# Fitting a nanobody to the helical face of a DUF4363 family protein

The starting design was a 126-residue nanobody (VHH) that laid its CDR loops and part of its framework across the helices of a DUF4363 family protein from an Acidimicrobiia bacterium.

Target sequence: MSATRLRGLVASTLVVLVLSSCSAARPSWEVWDLTWATAQSAVPSASALVASGESGLCDSGLAQLRSIRSDLVPTPEPLLDETMNDWIETAEAALFACPPINDESYEAAFAELDQLEAAIESLIAGR

Starting binder: QVQLVESGGGLVQAGGSLRLSCAASGRTDNILAMGWFRQAPGKEREIVGAINWFGGRTYYADSVRGRVTISRDYAQNTVYLQMNSLKPEDTAVYYCAALAREDDGDSGIETLKLYWGQGTQVTVSS

A model of the two together, with the target as the first chain:
Amino acid sequence: MSATRLRGLVASTLVVLVLSSCSAARPSWEVWDLTWATAQSAVPSASALVASGESGLCDSGLAQLRSIRSDLVPTPEPLLDETMNDWIETAEAALFACPPINDESYEAAFAELDQLEAAIESLIAGR
Amino acid sequence: QVQLVESGGGLVQAGGSLRLSCAASGRTDNILAMGWFRQAPGKEREIVGAINWFGGRTYYADSVRGRVTISRDYAQNTVYLQMNSLKPEDTAVYYCAALAREDDGDSGIETLKLYWGQGTQVTVSS
Repeated sequence: MSATRLRGLVASTLVVLVLSSCSAARPSWEVWDLTWATAQSAVPSASALVASGESGLCDSGLAQLRSIRSDLVPTPEPLLDETMNDWIETAEAALFACPPINDESYEAAFAELDQLEAAIESLIAGR
Repeated sequence: QVQLVESGGGLVQAGGSLRLSCAASGRTDNILAMGWFRQAPGKEREIVGAINWFGGRTYYADSVRGRVTISRDYAQNTVYLQMNSLKPEDTAVYYCAALAREDDGDSGIETLKLYWGQGTQVTVSS
């Protein structure tokens, strides 16, 4: 089943992807900016987590991120792709673990996200 | 096939407030997010903020954070941009945008499509 499904996808995708790969297009900045904004909204702030008193925001945030993650890369700028992938992986891990706010693991995970977001915004501004 | 109609623009004095509205119609069941962009004279169009259609979570660009709020009315498929403490540099045409996942028509592959409203002028006088 999975092998047949994978070969079917690869065969259909290879026909379309061969045409797409030969002329693979990156999204426009405007499409990607709204996509990126949508992804950022998936990560709850510390104040939202405190106000909710529950980790349900992490679960719903993870579902939101997973629904759009495949649209975040490729980005409009090739230099941005790897940092964007790092952000996606870090955000998913943080939302999945959903560490308590008063824990060092929370600070580490969300500090890394802040650093990655700053790097992404710096690359966006340089264009 | 989403249609967006903005309203609420106009002339306002610095320090004032405006509320923009964007009514969505057509095929709204495949919208993932809606947002606001603006284009000042001689500048590129830039994102102001966005709202995720599922959970209603919002994002704001740094240049407006703390001064704007995006909200929605699900019953009317309408998104609002509340702008406060307006400054002359906020003068721009404001555009509503919707991000929808749609079939390409030719290939059957779903892609993200961006739909735009007509734009509404906001002018902030000093």

No experiments stand behind the structures or binding outcomes here; all are computed predictions. Numbering is sequential along each chain, not by an antibody scheme.

The binder's CDR2 lay near target Ser41 and Gln64, while CDR3 stretched from Glu30 to Asp71. Binder Phe37, Ile47 and Leu99 gathered around target Leu34. Each round edited the running best, initially this design.

## CDR2 beside target Ser41

Round 1 tried R57Y, which, from what the model said, likely diminished binding. Binder Arg57 had hydrogen-bonded to target Ser60 and the backbone of Ala42 and Leu57. Tyrosine still rested against target Ser41 and Leu57 but made none of those bonds. A rigid ring probably could not replace arginine's flexible reach, and a new bond from binder Asn52 to Ser41 apparently did not compensate.

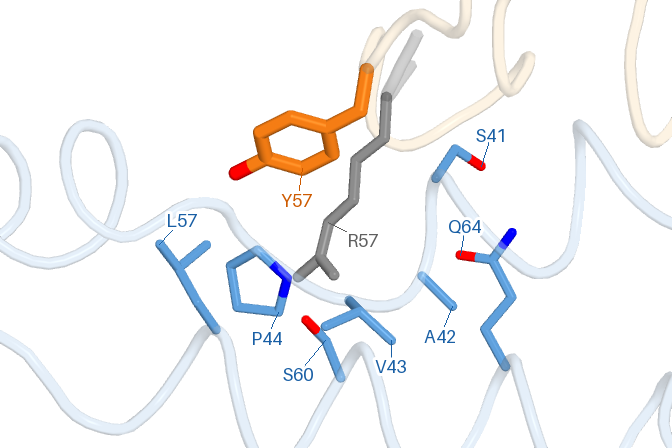
R57Y near target Ser41, Ala42, Leu57 and Ser60, with the old side chain gray, the new one orange and target residues blue. Each close-up shows one of several predicted models, with close polar atoms joined by dashes; some don't hold up in repeat predictions, and the text doesn't count them.

In round 2, the R57S variant's predicted affinity rose above the running best. Serine also gave up arginine's bonds, but formed its own with target Gln64 and with Ser41's side chain and backbone. A short hydroxyl seemed well placed for these nearby polar partners. R57S was carried forward.

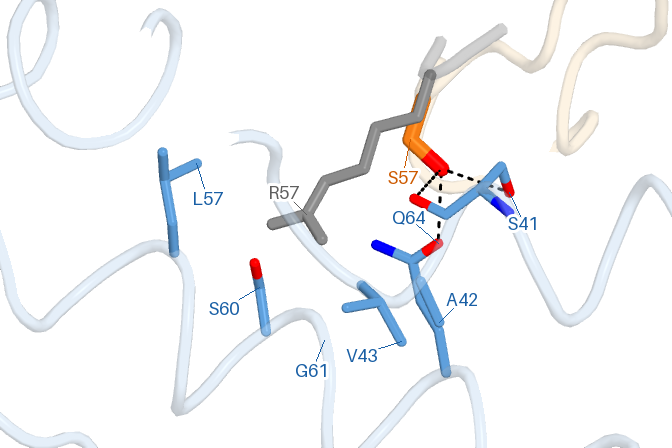
R57S beside target Ser41, Ser60 and Gln64.

## CDR3 and binder Tyr59 along the helices

Round 3 paired L99Q with R101E, and my reading of the prediction was that they greatly weakened binding. Binder Leu99 had nestled against target Leu34 and Thr35, and Arg101 had formed a salt bridge with Asp71. The variant could not be placed reliably. A polar amide on a greasy patch or an acid facing an acid could each explain that, but neither was tested alone.

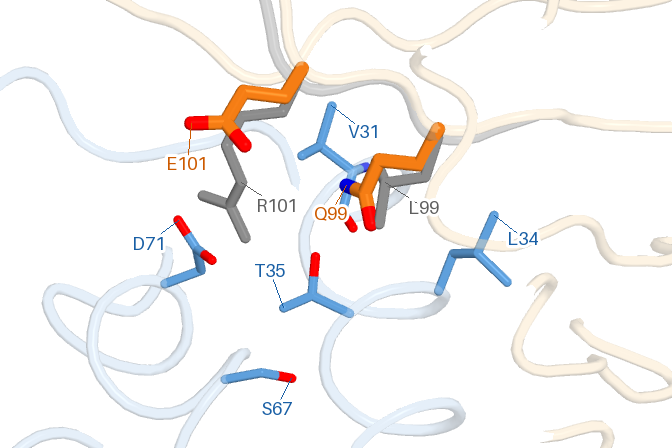
L99Q and R101E laid onto the earlier pose, with target Leu34, Thr35, Ser67 and Asp71.

For Y59W with L112Y, in round 4, the model expected binding to fall. Binder Trp59 kept tyrosine's contacts with target Ala37, Gln40 and Ser41 and added a hydrogen bond to Gln40. Binder Tyr112 stayed on Asp71 but lost leucine's contact with Thr35. The larger rings may have fitted less well despite the extra bond.

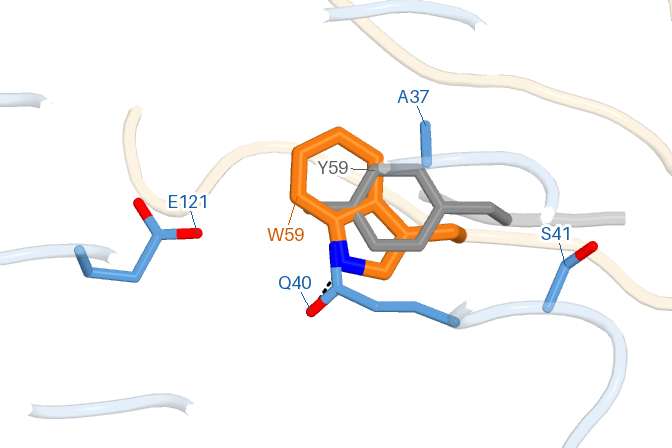
Y59W beside target Ala37, Gln40 and Ser41.

Once Y59F and L114P were introduced in round 5, the modelled interaction weakened sharply. Binder residue 59 lost target Ala37, while residue 114 lost Glu30 and kept Val31. The pose shifted, and binder Ile47 came off target Leu34. Proline's constrained backbone was a plausible cause, though the missing tyrosine hydroxyl could also have mattered.

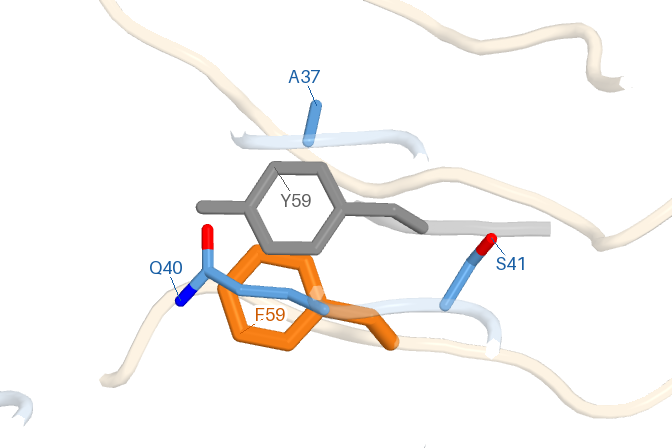
Y59F with target Ala37, Gln40 and Ser41.

## Target Thr38, Gln64 and the surrounding loops

Round 6 combined A33V and N52R, which, according to the model, likely diminished binding a great deal. Binder Ala33 had sat against target Thr38, whereas valine only grazed it and Leu34. Binder Arg52 kept asparagine's hydrogen bond to Gln64 and also leaned on Thr38. However, the binder moved, and its Ser57 lost its bonds to Ser41. I inferred that this area had little room for added bulk.

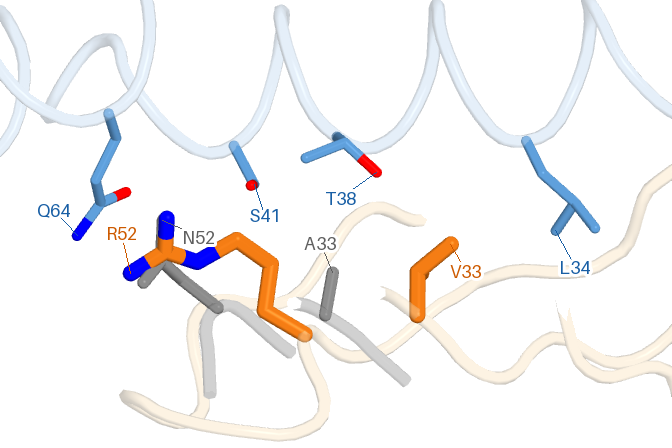
N52R and A33V near target Leu34, Thr38, Ser41 and Gln64.

In round 7, the computed affinity of the G55E and A100V variant climbed above the running best. Binder Gly55 had made no lasting contact, but glutamate reached target Gln64. Residue 100 had no steady target partner before or after, so any contribution was probably indirect. Hydrogen bonds from binder Asn52 to Gln64 and from Ser57 to Ser41 disappeared, so the contacts only partly explained the gain. Both edits were kept.

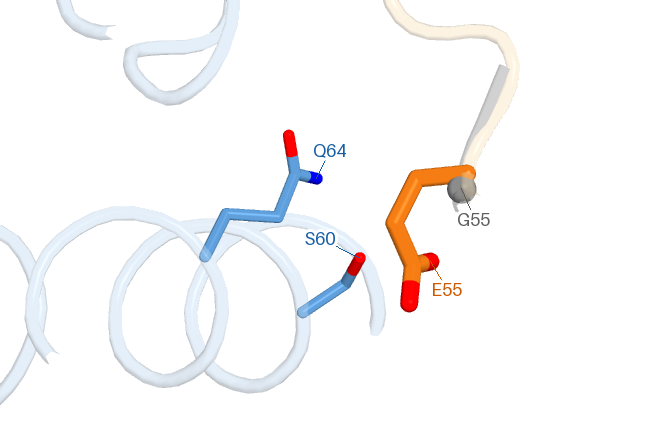
G55E near target Ser60 and Gln64.

Round 8 tried D103E, and my guess from the model was that it left binding about unchanged. Neither acid engaged the target consistently, and the charge was the same. The running best kept Asp103.

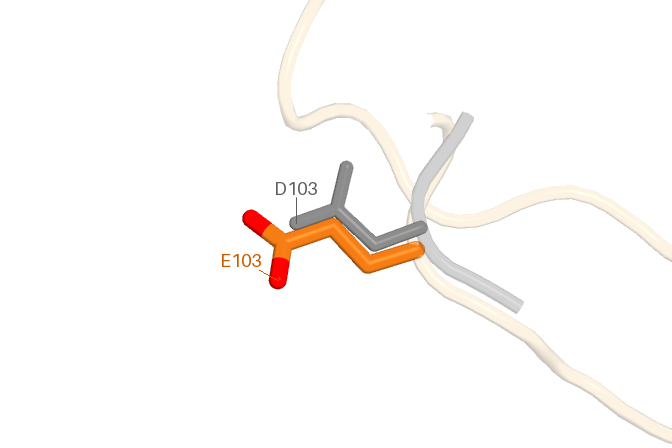
D103E, with no target residue close enough to draw.

For F54I, in round 9, the model expected binding to hold roughly steady. Neither hydrophobic side chain found a stable partner on the target, which probably made their shapes unimportant. Binder Phe54 stayed.

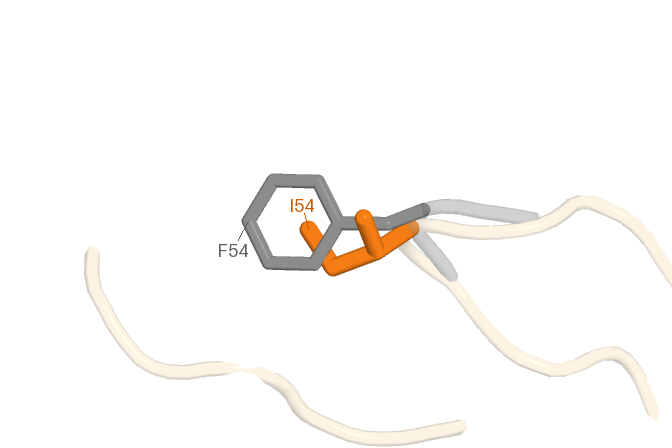
F54I, with no target residue within drawing range.

Once M34V and N52T were introduced in round 10, the predicted interaction strengthened. Binder residue 34 only brushed target Leu34 in either form. Binder Thr52 traded asparagine's packing on Thr38 for light touches on Thr38, Ser41 and Gln64. Elsewhere, binder Arg101 gained a hydrogen bond to the Ser67 backbone, and Ala50 left target Ala37. The local contacts offered no clear explanation, though the loops may have settled differently. Both edits were carried forward.

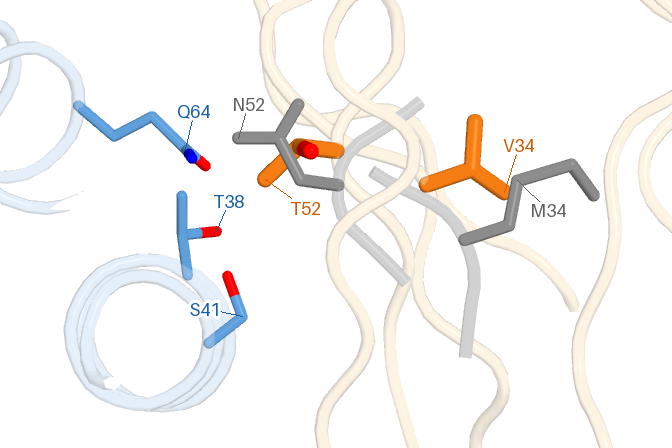
N52T and M34V with target Thr38, Ser41 and Gln64.

## The patch around target Leu34

Round 11 brought L99I and L114R, which, going by the model, likely cut binding severely. Binder Leu99 had covered target Leu34 and Thr35, and Leu114 had covered Glu30, Val31 and Leu34. No trustworthy arrangement emerged afterward. Although Glu30 offered arginine an opposite charge, the surrounding nonpolar surface probably suited leucine better. Isoleucine's different branching may also have hurt.

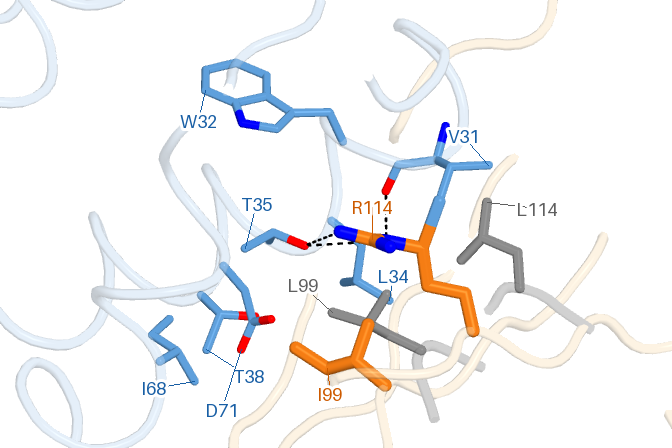
L114R and L99I near target Val31, Leu34, Thr35 and Ile68.

In round 12, the G35M and L99W variant's predicted affinity sank far below the running best. Binder Gly35 had just skimmed target Leu34, which Leu99 also contacted. With both enlarged, the model found no convincing placement, suggesting overcrowding.

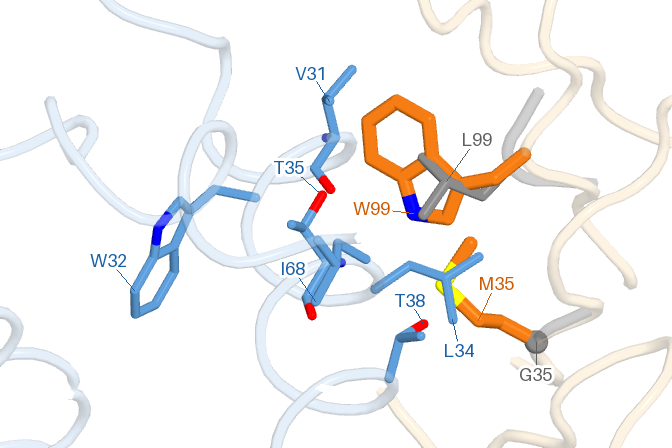
L99W and G35M laid onto the earlier pose, with target Val31, Leu34, Thr35 and Thr38.

Round 13 joined the reversal T52N to L99K, and I took the prediction to mean much weaker binding. Binder Asn52 hydrogen-bonded to target Ser41 and Gln64, while Lys99 stayed on Leu34 and bonded to Thr38. Yet binder residues 99 and 112 both lost target Thr35, Phe37 lost Leu34, and Ser57 lost its bond to Gln64. The new polar contacts probably could not pay for disturbed packing and a charge in a hydrophobic patch.

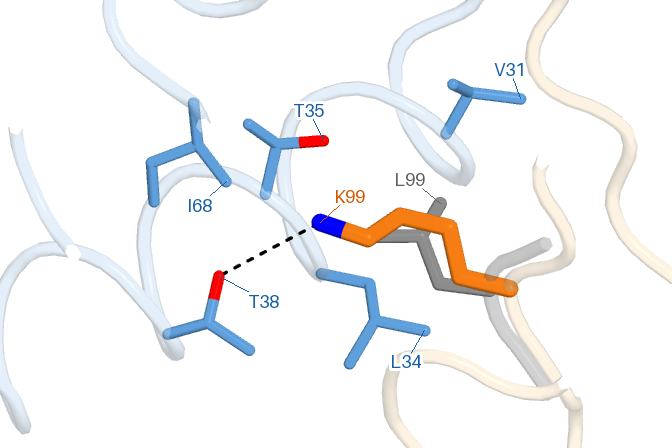
L99K among target Val31, Leu34, Thr35 and Thr38.

## Across the face, from the flanks to the centre

For E55T with Y59L, in round 14, the model expected binding to drop. Binder Thr55 replaced glutamate's packing on target Gln64 with a hydrogen bond, while Ser57 lost its own bond there. Binder Leu59 still met Ala37 and Gln40, but Leu114 slipped off target Leu34. Those indirect losses may have outweighed the new bond.

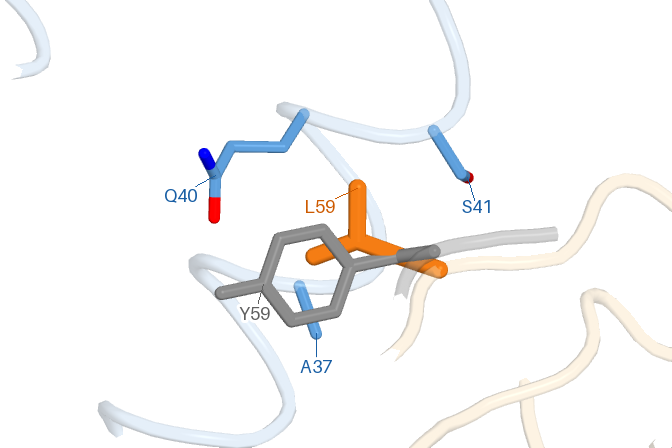
Y59L next to target Ala37, Gln40 and Ser41.

Once R101K and L114F were introduced in round 15, the computed interaction weakened. Lysine preserved the salt bridge to target Asp71 and the bond to the Ser67 backbone, and phenylalanine still covered Glu30, Val31 and Leu34. Elsewhere, binder Ser57 lost its bond to Gln64 and Leu112 left Thr35, although the framework gained contacts with Glu30 and Asp33. Keeping the same partners apparently did not ensure the same fit.

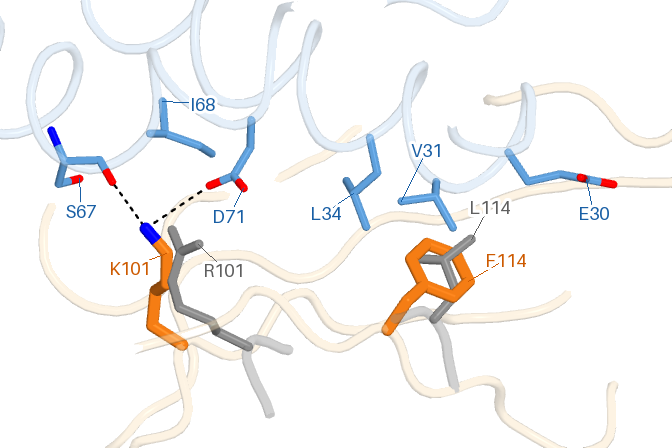
L114F and R101K with target Glu30, Val31, Leu34, Ser67 and Asp71.

Round 16 tested G35V alone, which, from what the model said, likely diminished binding drastically. Binder Gly35 had lain lightly against target Leu34, and with valine there the binder had no dependable position. As with methionine in round 12, a side chain here probably took up space needed for close packing.

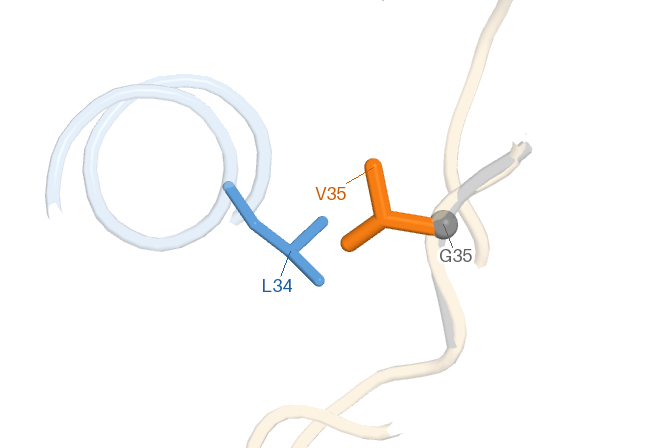
G35V laid onto the earlier pose, beside target Leu34.

## The whole interface

The best design came from round 10 and carried M34V, N52T, G55E, R57S and A100V. It was predicted to bind far better than the start, with a confidently modelled interface.

Final binder: QVQLVESGGGLVQAGGSLRLSCAASGRTDNILAVGWFRQAPGKEREIVGAITWFEGSTYYADSVRGRVTISRDYAQNTVYLQMNSLKPEDTAVYYCAALVREDDGDSGIETLKLYWGQGTQVTVSS

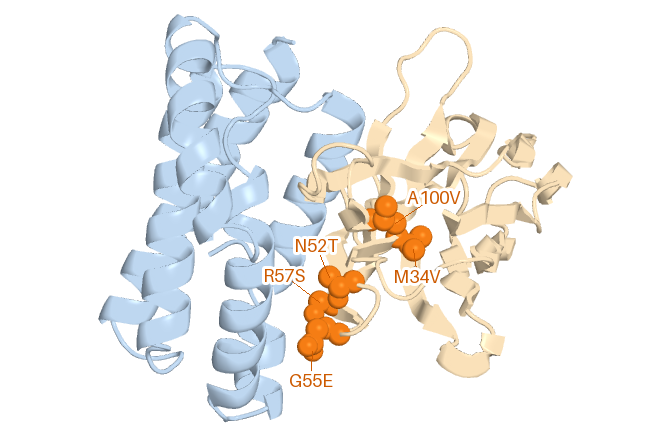
The final complex, with the target pale blue, the binder pale orange and side chains that differ from the start as orange spheres.

The predictions favored a snug hydrophobic centre: binder Phe37, Ile47, Leu99 and Leu114 around target Leu34, Leu112 on Thr35, and small residues at binder positions 33 and 35. On one flank, they favored binder Arg101 paired with target Asp71 and the Ser67 backbone, while Trp116 rested on Glu30. In CDR2, they favored a small polar Ser57 bonded to target Gln64, alongside Glu55 and a compact Thr52, with Tyr59 over Ala37 and Gln40.

Single edits argued against tyrosine at binder position 57 and valine at 35. Paired edits, where blame was less certain, argued against replacing Leu99, Leu114 or Tyr59, reversing the charge at 101, or adding bulk at 33, 52 or 112. Conservative swaps at 54 and 103 mattered little. Overall, the predictions favored preserving the packing around target Leu34 and Thr35 over collecting extra hydrogen bonds.